Student: The target is a polymerase nucleotidyl transferase domain-containing protein from the Bacteroidota/Chlorobiota group.

Target sequence: MVTRDSAINTARLFVNDCQLNGLTFHKVFLFGSAAKNMTHEWSDIDLLLISDQFSDNVFENLKLYSKVNIKYPVIETHPYPTKYYYEGDDFIKEISKESIEILPTPNPRL

Starting minibinder: SIEEDFEKYLEYNRKDYDLAKKNIEKGELVPINLAFRGIRRARQLIADVELYDPEENPILAKVREKAKELLELHEKALKAHQ

This is the structural model for those sequences.
């Protein structure tokens, strides 16, 4: 079962794997039921992925993270170009109410 | 390998349907969030596999075929809830 703590740990692993595969993030947020600590037996992990590497092209964005994401079926990804994140659309405003920023694992080793 | 990763993803999606199928066989309602997860994961798998040229990869072509079948089964499970 997904919990808030297990979601945070899994998200960190996912982010680290993405970085090893050449995808870097401006910011990553956990949102949805896991961030609210309101998970149920079949909850997934909702991640907002913010990157300078993302664009308006959904298929090109998918190419950047799919190889990693297929190893994490529990993670539902939401790619967002950095510039659109700072525009603060309705989606961004809504998730900001109860989201958790995912920081890289606090490990000075790379 | 990419093929093993896709096969594992498909297996997770199939296991979700196996849980829903138990309710269907008993004449019981399928938990709605189980059906939604099954649909989401099947759709994601179908979309992702297209990135890896399934027309040239028989293993991934079979994964795609089975994922489409599972999507239909999950959609039927959602209707059985309603």
């Amino acid at each position: 079962m997904v919990t808030r703590d297990s979601a945070i740990n899994t998200a960190r692993l996912f982010v680290n794997d993405c970085q090893l595969n050449g995808l870097t993030f401006h910011k990553v947020f956990l949102f949805g039921s896991a961030a609210k600590n309101m998970t149920h037996e079949w909850s997934d992990i909702d991640l907002l992925l913010i990157s300078d590497q993302f664009s308006d092209n959904v298929f090109e964005n998918l190419k950047l993270y799919s190889k990693v994401n297929i190893k994490y079926p529990v993670i539902e990804t939401h790619p967002y170009p950095t510039k659109y994140y700072y525009e603060g659309d309705d989606f961004i405003k809504e998730i900001s109410k109860e989201s958790i920023e995912i920081l890289p694992t606090p490990n000075p080793r790379l | 390998s990419i093929e093993e990763d896709f096969e594992k993803y498909l297996e997770y999606n199939r296991k979700d349907y196996d849980l829903a199928k138990k309710n269907i066989e008993k004449g019981e309602l399928v938990p709605i969030n189980l059906a939604f997860r099954g649909i989401r994961r099947a759709r994601q798998l179908i979309a992702d596999v297209e990135l890896y040229d399934p027309e040239e990869n028989p293993i991934l072509a079979k994964v795609r075929e089975k994922a489409k079948e599972l999507l239909e089964l999950h959609e039927k499970a959602l209707k059985a809830h309603q």

Tutor: All structures and effects on binding here are a model's predictions, plausible but unmeasured.

Student: What does the binder swap N33E do?

Tutor: It is predicted to improve binding greatly, and becomes the reference, the design to beat. Position 33, in helix 2, still lies against target H40 and W42 but loses its hydrogen bond to H40. Binder R37 gains a salt bridge to target D44, so the benefit may be indirect.

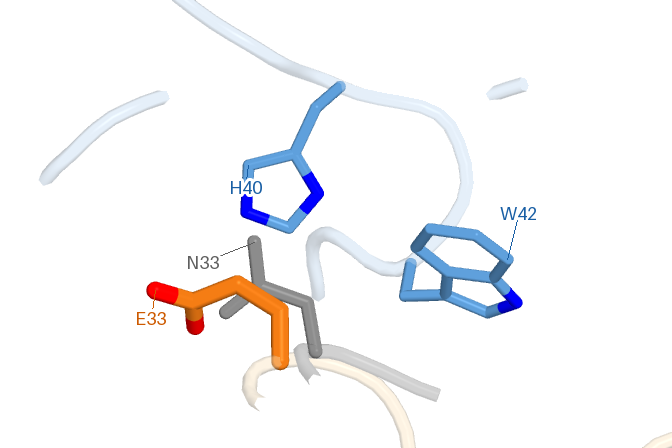
N33E beside target H40 and W42, with the old side chain gray, the new one orange and target residues blue. Throughout, dashed lines are the polar contacts of just the one model drawn; some don't hold up in repeat predictions, and the text doesn't count them.

Student: And L51E?

Tutor: It is expected to hurt badly. L51, in helix 2, rests on target F59, L62 and K63, and with glutamate the binder cannot be placed reliably. This largely hydrophobic patch probably resists burying a carboxylate.

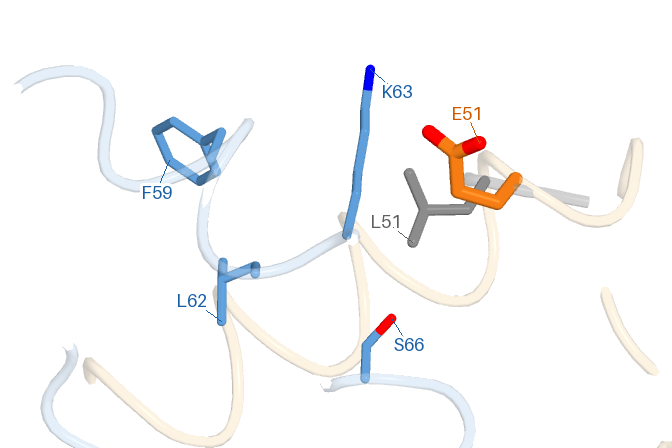
L51E with target F59, L62, K63 and S66.

Student: What about R40K?

Tutor: This mutant is a poorer predicted binder. R40, in helix 2, forms salt bridges with target D44 and E76 and hydrogen-bonds to the target backbone at P73. Lysine keeps only E76, perhaps because one amino group cannot span as many partners as arginine's broad tip.

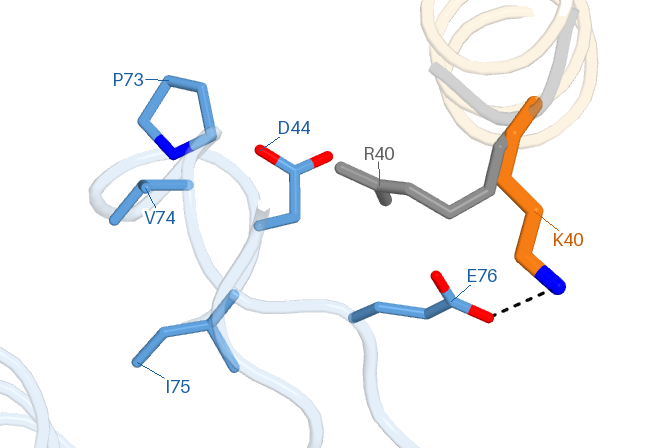
R40K with target D44, P73 and E76.

Student: How does Y9L/R37F/Q44D fare?

Tutor: The calculation strongly disfavors it and finds no dependable binding arrangement. In the reference, binder Y9 in helix 1 touches target I70 and P73, while in helix 2, R37 pairs with target D44 and Q44 hydrogen-bonds to target N69. Losing a positive charge and adding a negative one may suit this acidic site poorly, but no single swap can be blamed.

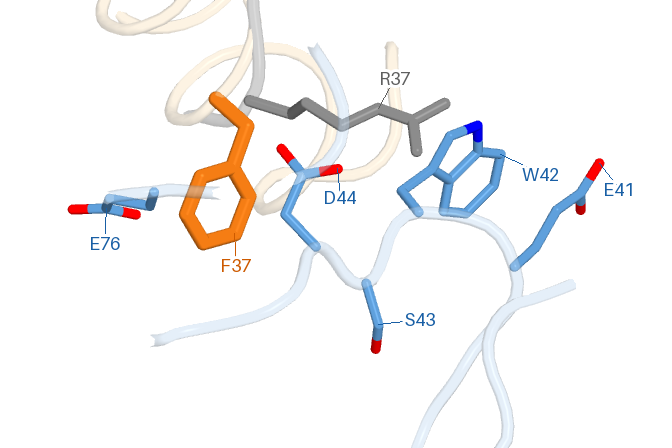
R37F laid onto the earlier design's pose, near target W42, D44 and E76.

Student: And D5W/Y9F/R40K?

Tutor: It is predicted to impair binding severely. Binder D5, in helix 1, normally lies against target I70 and K71, but the mutant's placement is too uncertain to read new contacts. R40K is already unfavorable alone, and the other swaps may add to its cost.

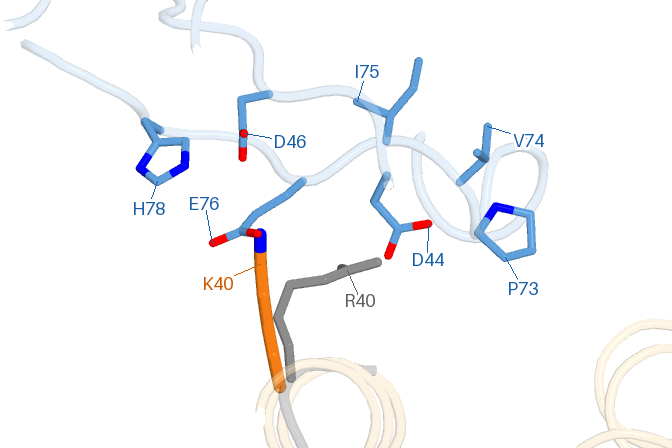
R40K laid onto the earlier design's pose, near target D44, D46 and E76.

Student: What does Y9I do alone?

Tutor: It is predicted to be neutral, so the reference stands. Isoleucine covers target I70 and P73 as tyrosine does, suggesting that a nonpolar surface is enough here.

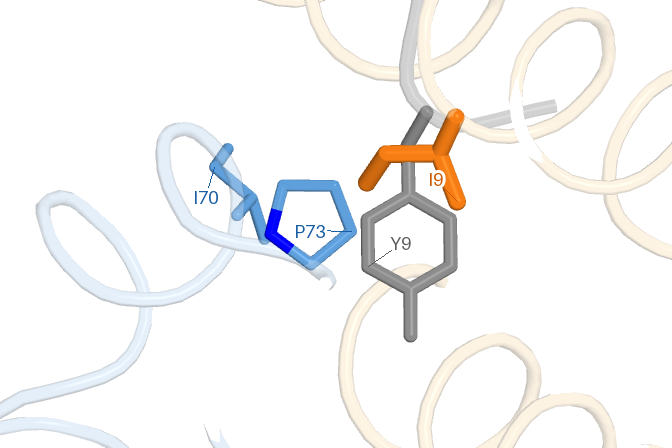
Y9I with target I70 and P73.

Student: What about R41Q/D53N?

Tutor: The pair is expected to help, and becomes the reference. In helix 2, position 41 trades a salt bridge with target D44 for a hydrogen bond to the target backbone at P73. Loop position 53 has no stable contact before or after. Binder D16 gains a hydrogen bond to target W42, but other salt bridges disappear, so the contacts offer no clear explanation, and neither swap can take sole credit.

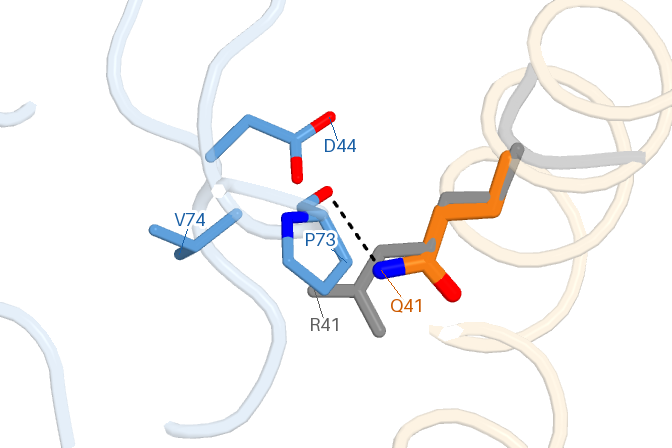
R41Q with target D44, P73 and V74.

Student: And Q41I/Y52Q?

Tutor: This is a far poorer predicted binder, with no trustworthy placement. Isoleucine's side chain cannot replace the hydrogen bond from binder Q41. Y52, in helix 2, both leans on and hydrogen-bonds to target S66 and K67, which the smaller glutamine may not manage. Either loss could matter.

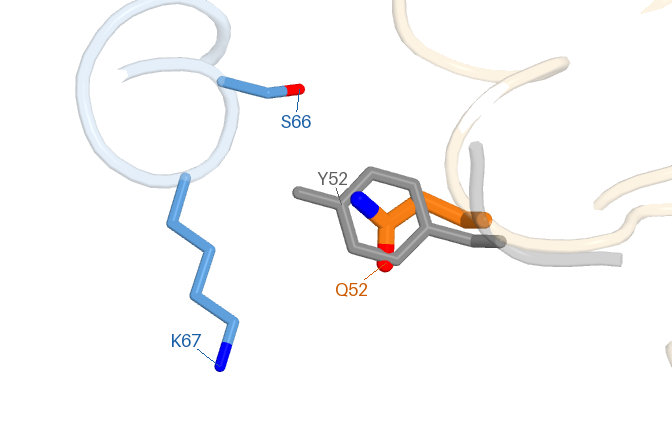
Y52Q laid onto the earlier design's pose, beside target S66 and K67.

Student: How about D16K/F36K?

Tutor: Predicted binding is about unchanged, and the mutant is not kept. In helix 1, K16 hydrogen-bonds to the backbone of target W42 and pairs with target D44. Binder R40 loses its own bridge to that aspartate, possibly cancelling the gain. Neither residue at binder position 36 makes a lasting contact.

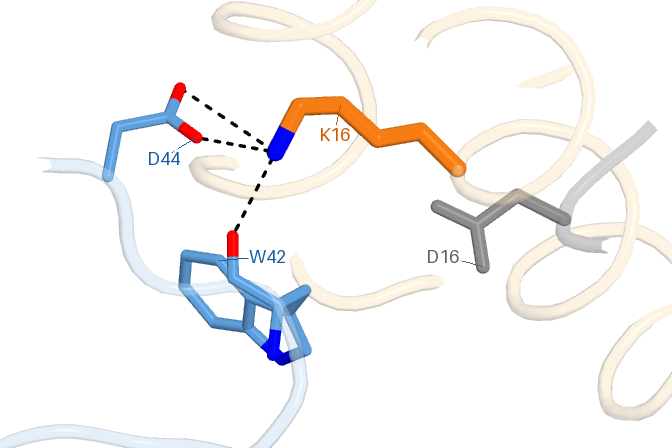
D16K with target W42 and D44.

Student: And D16K/Q41R?

Tutor: The calculation neither favors nor disfavors it, so the reference stays. Both new side chains form salt bridges with target D44, but binder P31 and R37 lose contact with target W42. Better charge pairing may be offset by poorer packing.

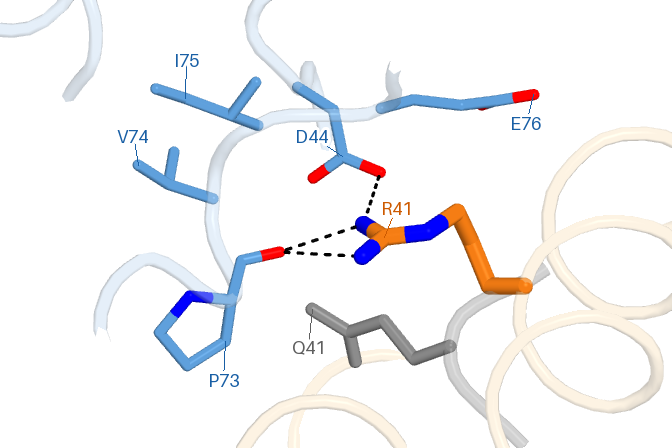
Q41R with target D44, P73 and E76.

Student: What does N23Y do?

Tutor: It is predicted to be strongly deleterious. N23, in helix 1, has no consistent contact, and tyrosine only grazes target W42. Binder D16 loses its hydrogen bond to that tryptophan, though this hardly explains so large a drop.

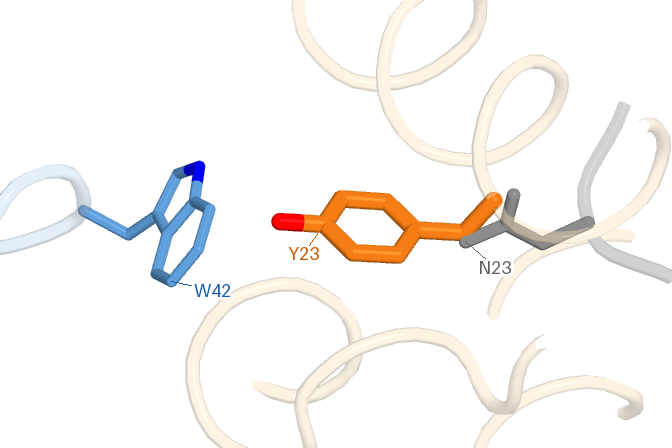
N23Y beside target W42.

Student: And D16K/N23Y/Q41R?

Tutor: This mutant is predicted to be beneficial, and all three swaps enter the reference. Binder Y23 now settles against target W42, whose backbone accepts a hydrogen bond from binder K16. Binder K16 and R41 both pair with target D44, and R41 also bonds to the target backbone at P73 and I75. Since N23Y alone is unfavorable and the other two together are neutral, the swaps appear interdependent. Perhaps the basic residues hold the target loop where tyrosine can reach it.

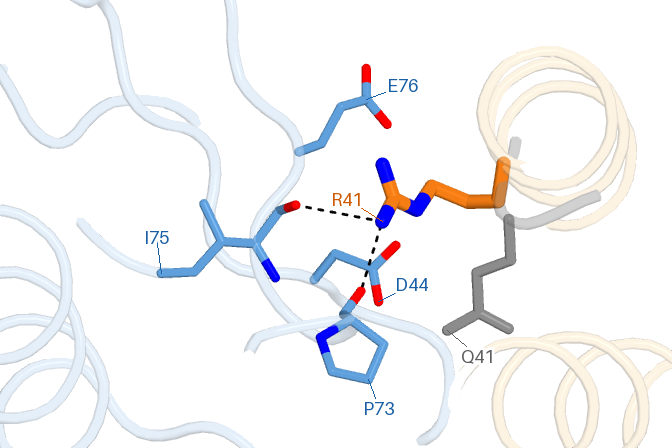
Q41R with target D44, P73, I75 and E76.

Student: What about D48R/L51D?

Tutor: It is expected to hurt a great deal. In helix 2, R48 keeps the aspartate's hydrogen bond to target S66 and adds one to target N69. Binder D51, however, loses the leucine's contacts with target F59 and L62, and binder Y52 loses its hydrogen bonds. The resemblance to L51E points toward position 51, without clearing D48R.

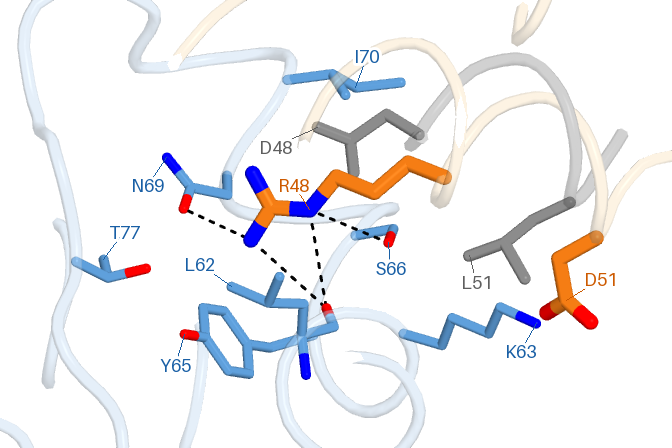
D48R/L51D with target L62, K63, S66 and N69.

Student: How does D5I/D48L do?

Tutor: It is predicted to impair binding. Binder I5 still touches target I70 but cannot form the salt bridge to target K71. Binder L48 exchanges a hydrogen bond for packing across target L62, S66 and I70. Binder K16 and Y23 also lose contacts with target W42, so the cost could arise in several places.

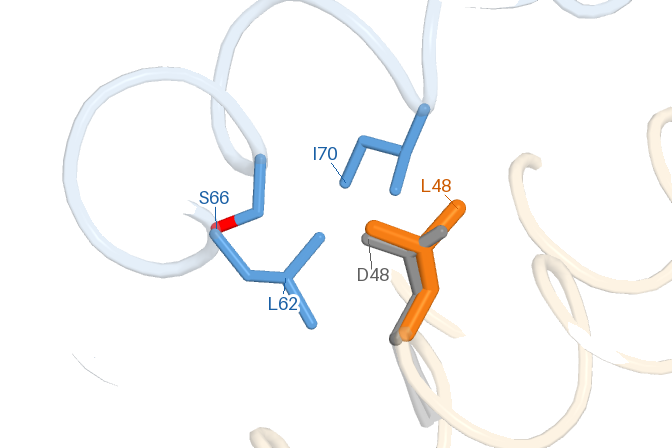
D48L with target L62, S66 and I70.

Student: And Y12V/L51W?

Tutor: This mutant is heavily disfavored by the calculation. In helix 1, valine keeps the contacts of Y12 with target P73 and V74 but loses the hydrogen bond and packing with target D44. Binder W51 retains the leucine's partners and adds target S66. The missing tyrosine, the tryptophan's bulk or both may be responsible.

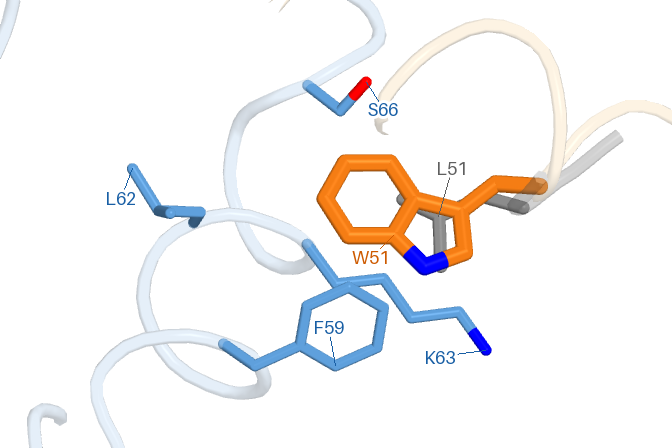
L51W with target F59, L62, K63 and S66.

Student: What does I2V do?

Tutor: It is expected to make little difference, and is not carried forward. The shorter side chain, early in helix 1, no longer reliably reaches target I70, suggesting that this contact is dispensable. Binder Y23 also slips off target W42, so that contact alone may not explain the tyrosine's value.

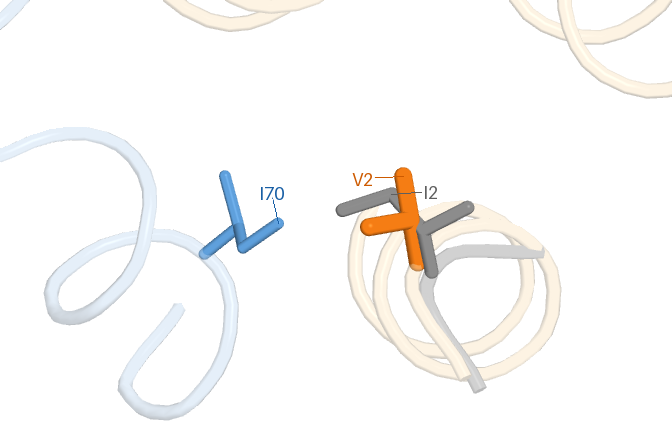
I2V beside target I70.

Student: And Y9F/D48F?

Tutor: The pair is predicted to be neutral, leaving the reference in place. Binder F9 still covers target I70 and P73. Binder F48 gives up the hydrogen bond to target S66 but spreads over target L62, Y65, S66, N69 and I70, which may compensate.

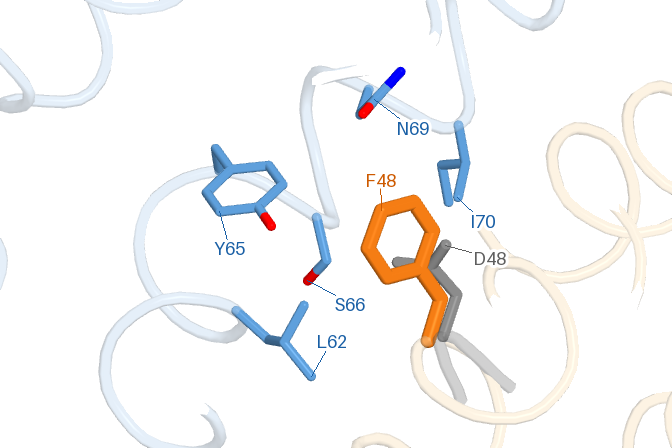
D48F with target L62, Y65, S66, N69 and I70.

Student: Which design comes out best overall?

Tutor: The one carrying D16K/N23Y/N33E/D53N, with position 41 back to its original arginine. It is a far better predicted binder than the start, and its interface is modelled with confidence.

Final sequence: SIEEDFEKYLEYNRKKYDLAKKYIEKGELVPIELAFRGIRRARQLIADVELYNPEENPILAKVREKAKELLELHEKALKAHQ

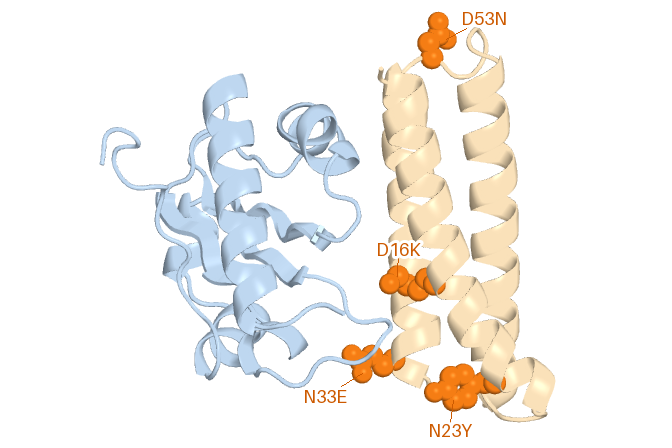
The final complex, with the target pale blue, the binder pale orange and side chains that differ from the start as orange spheres.

Student: So what does this target want from a binder?

Tutor: The predictions favor basic side chains facing the target's acidic D44, D46 and E76. The binder supplies K16, R37, R40 and R41, with arginine preferred over lysine at 40, and its Y12 adds a hydrogen bond. Around target W42, the favored design places binder L19, Y23, P31 and L34, though Y23 is favored only alongside K16 and R41. Glutamate is strongly preferred to asparagine at binder position 33, despite having no steady contact in the final complex.

Along the target helix, the predictions favor binder L51 on target F59 and L62, with binder Y52 hydrogen-bonding nearby. Binder position 9 accepts tyrosine or isoleucine against target I70 and P73, and phenylalanines at binder positions 9 and 48 are tolerated together. The calculations argue against an acid at 51, against N23Y alone, and against the tested combinations that remove binder D5, Y12, R37 or Y52.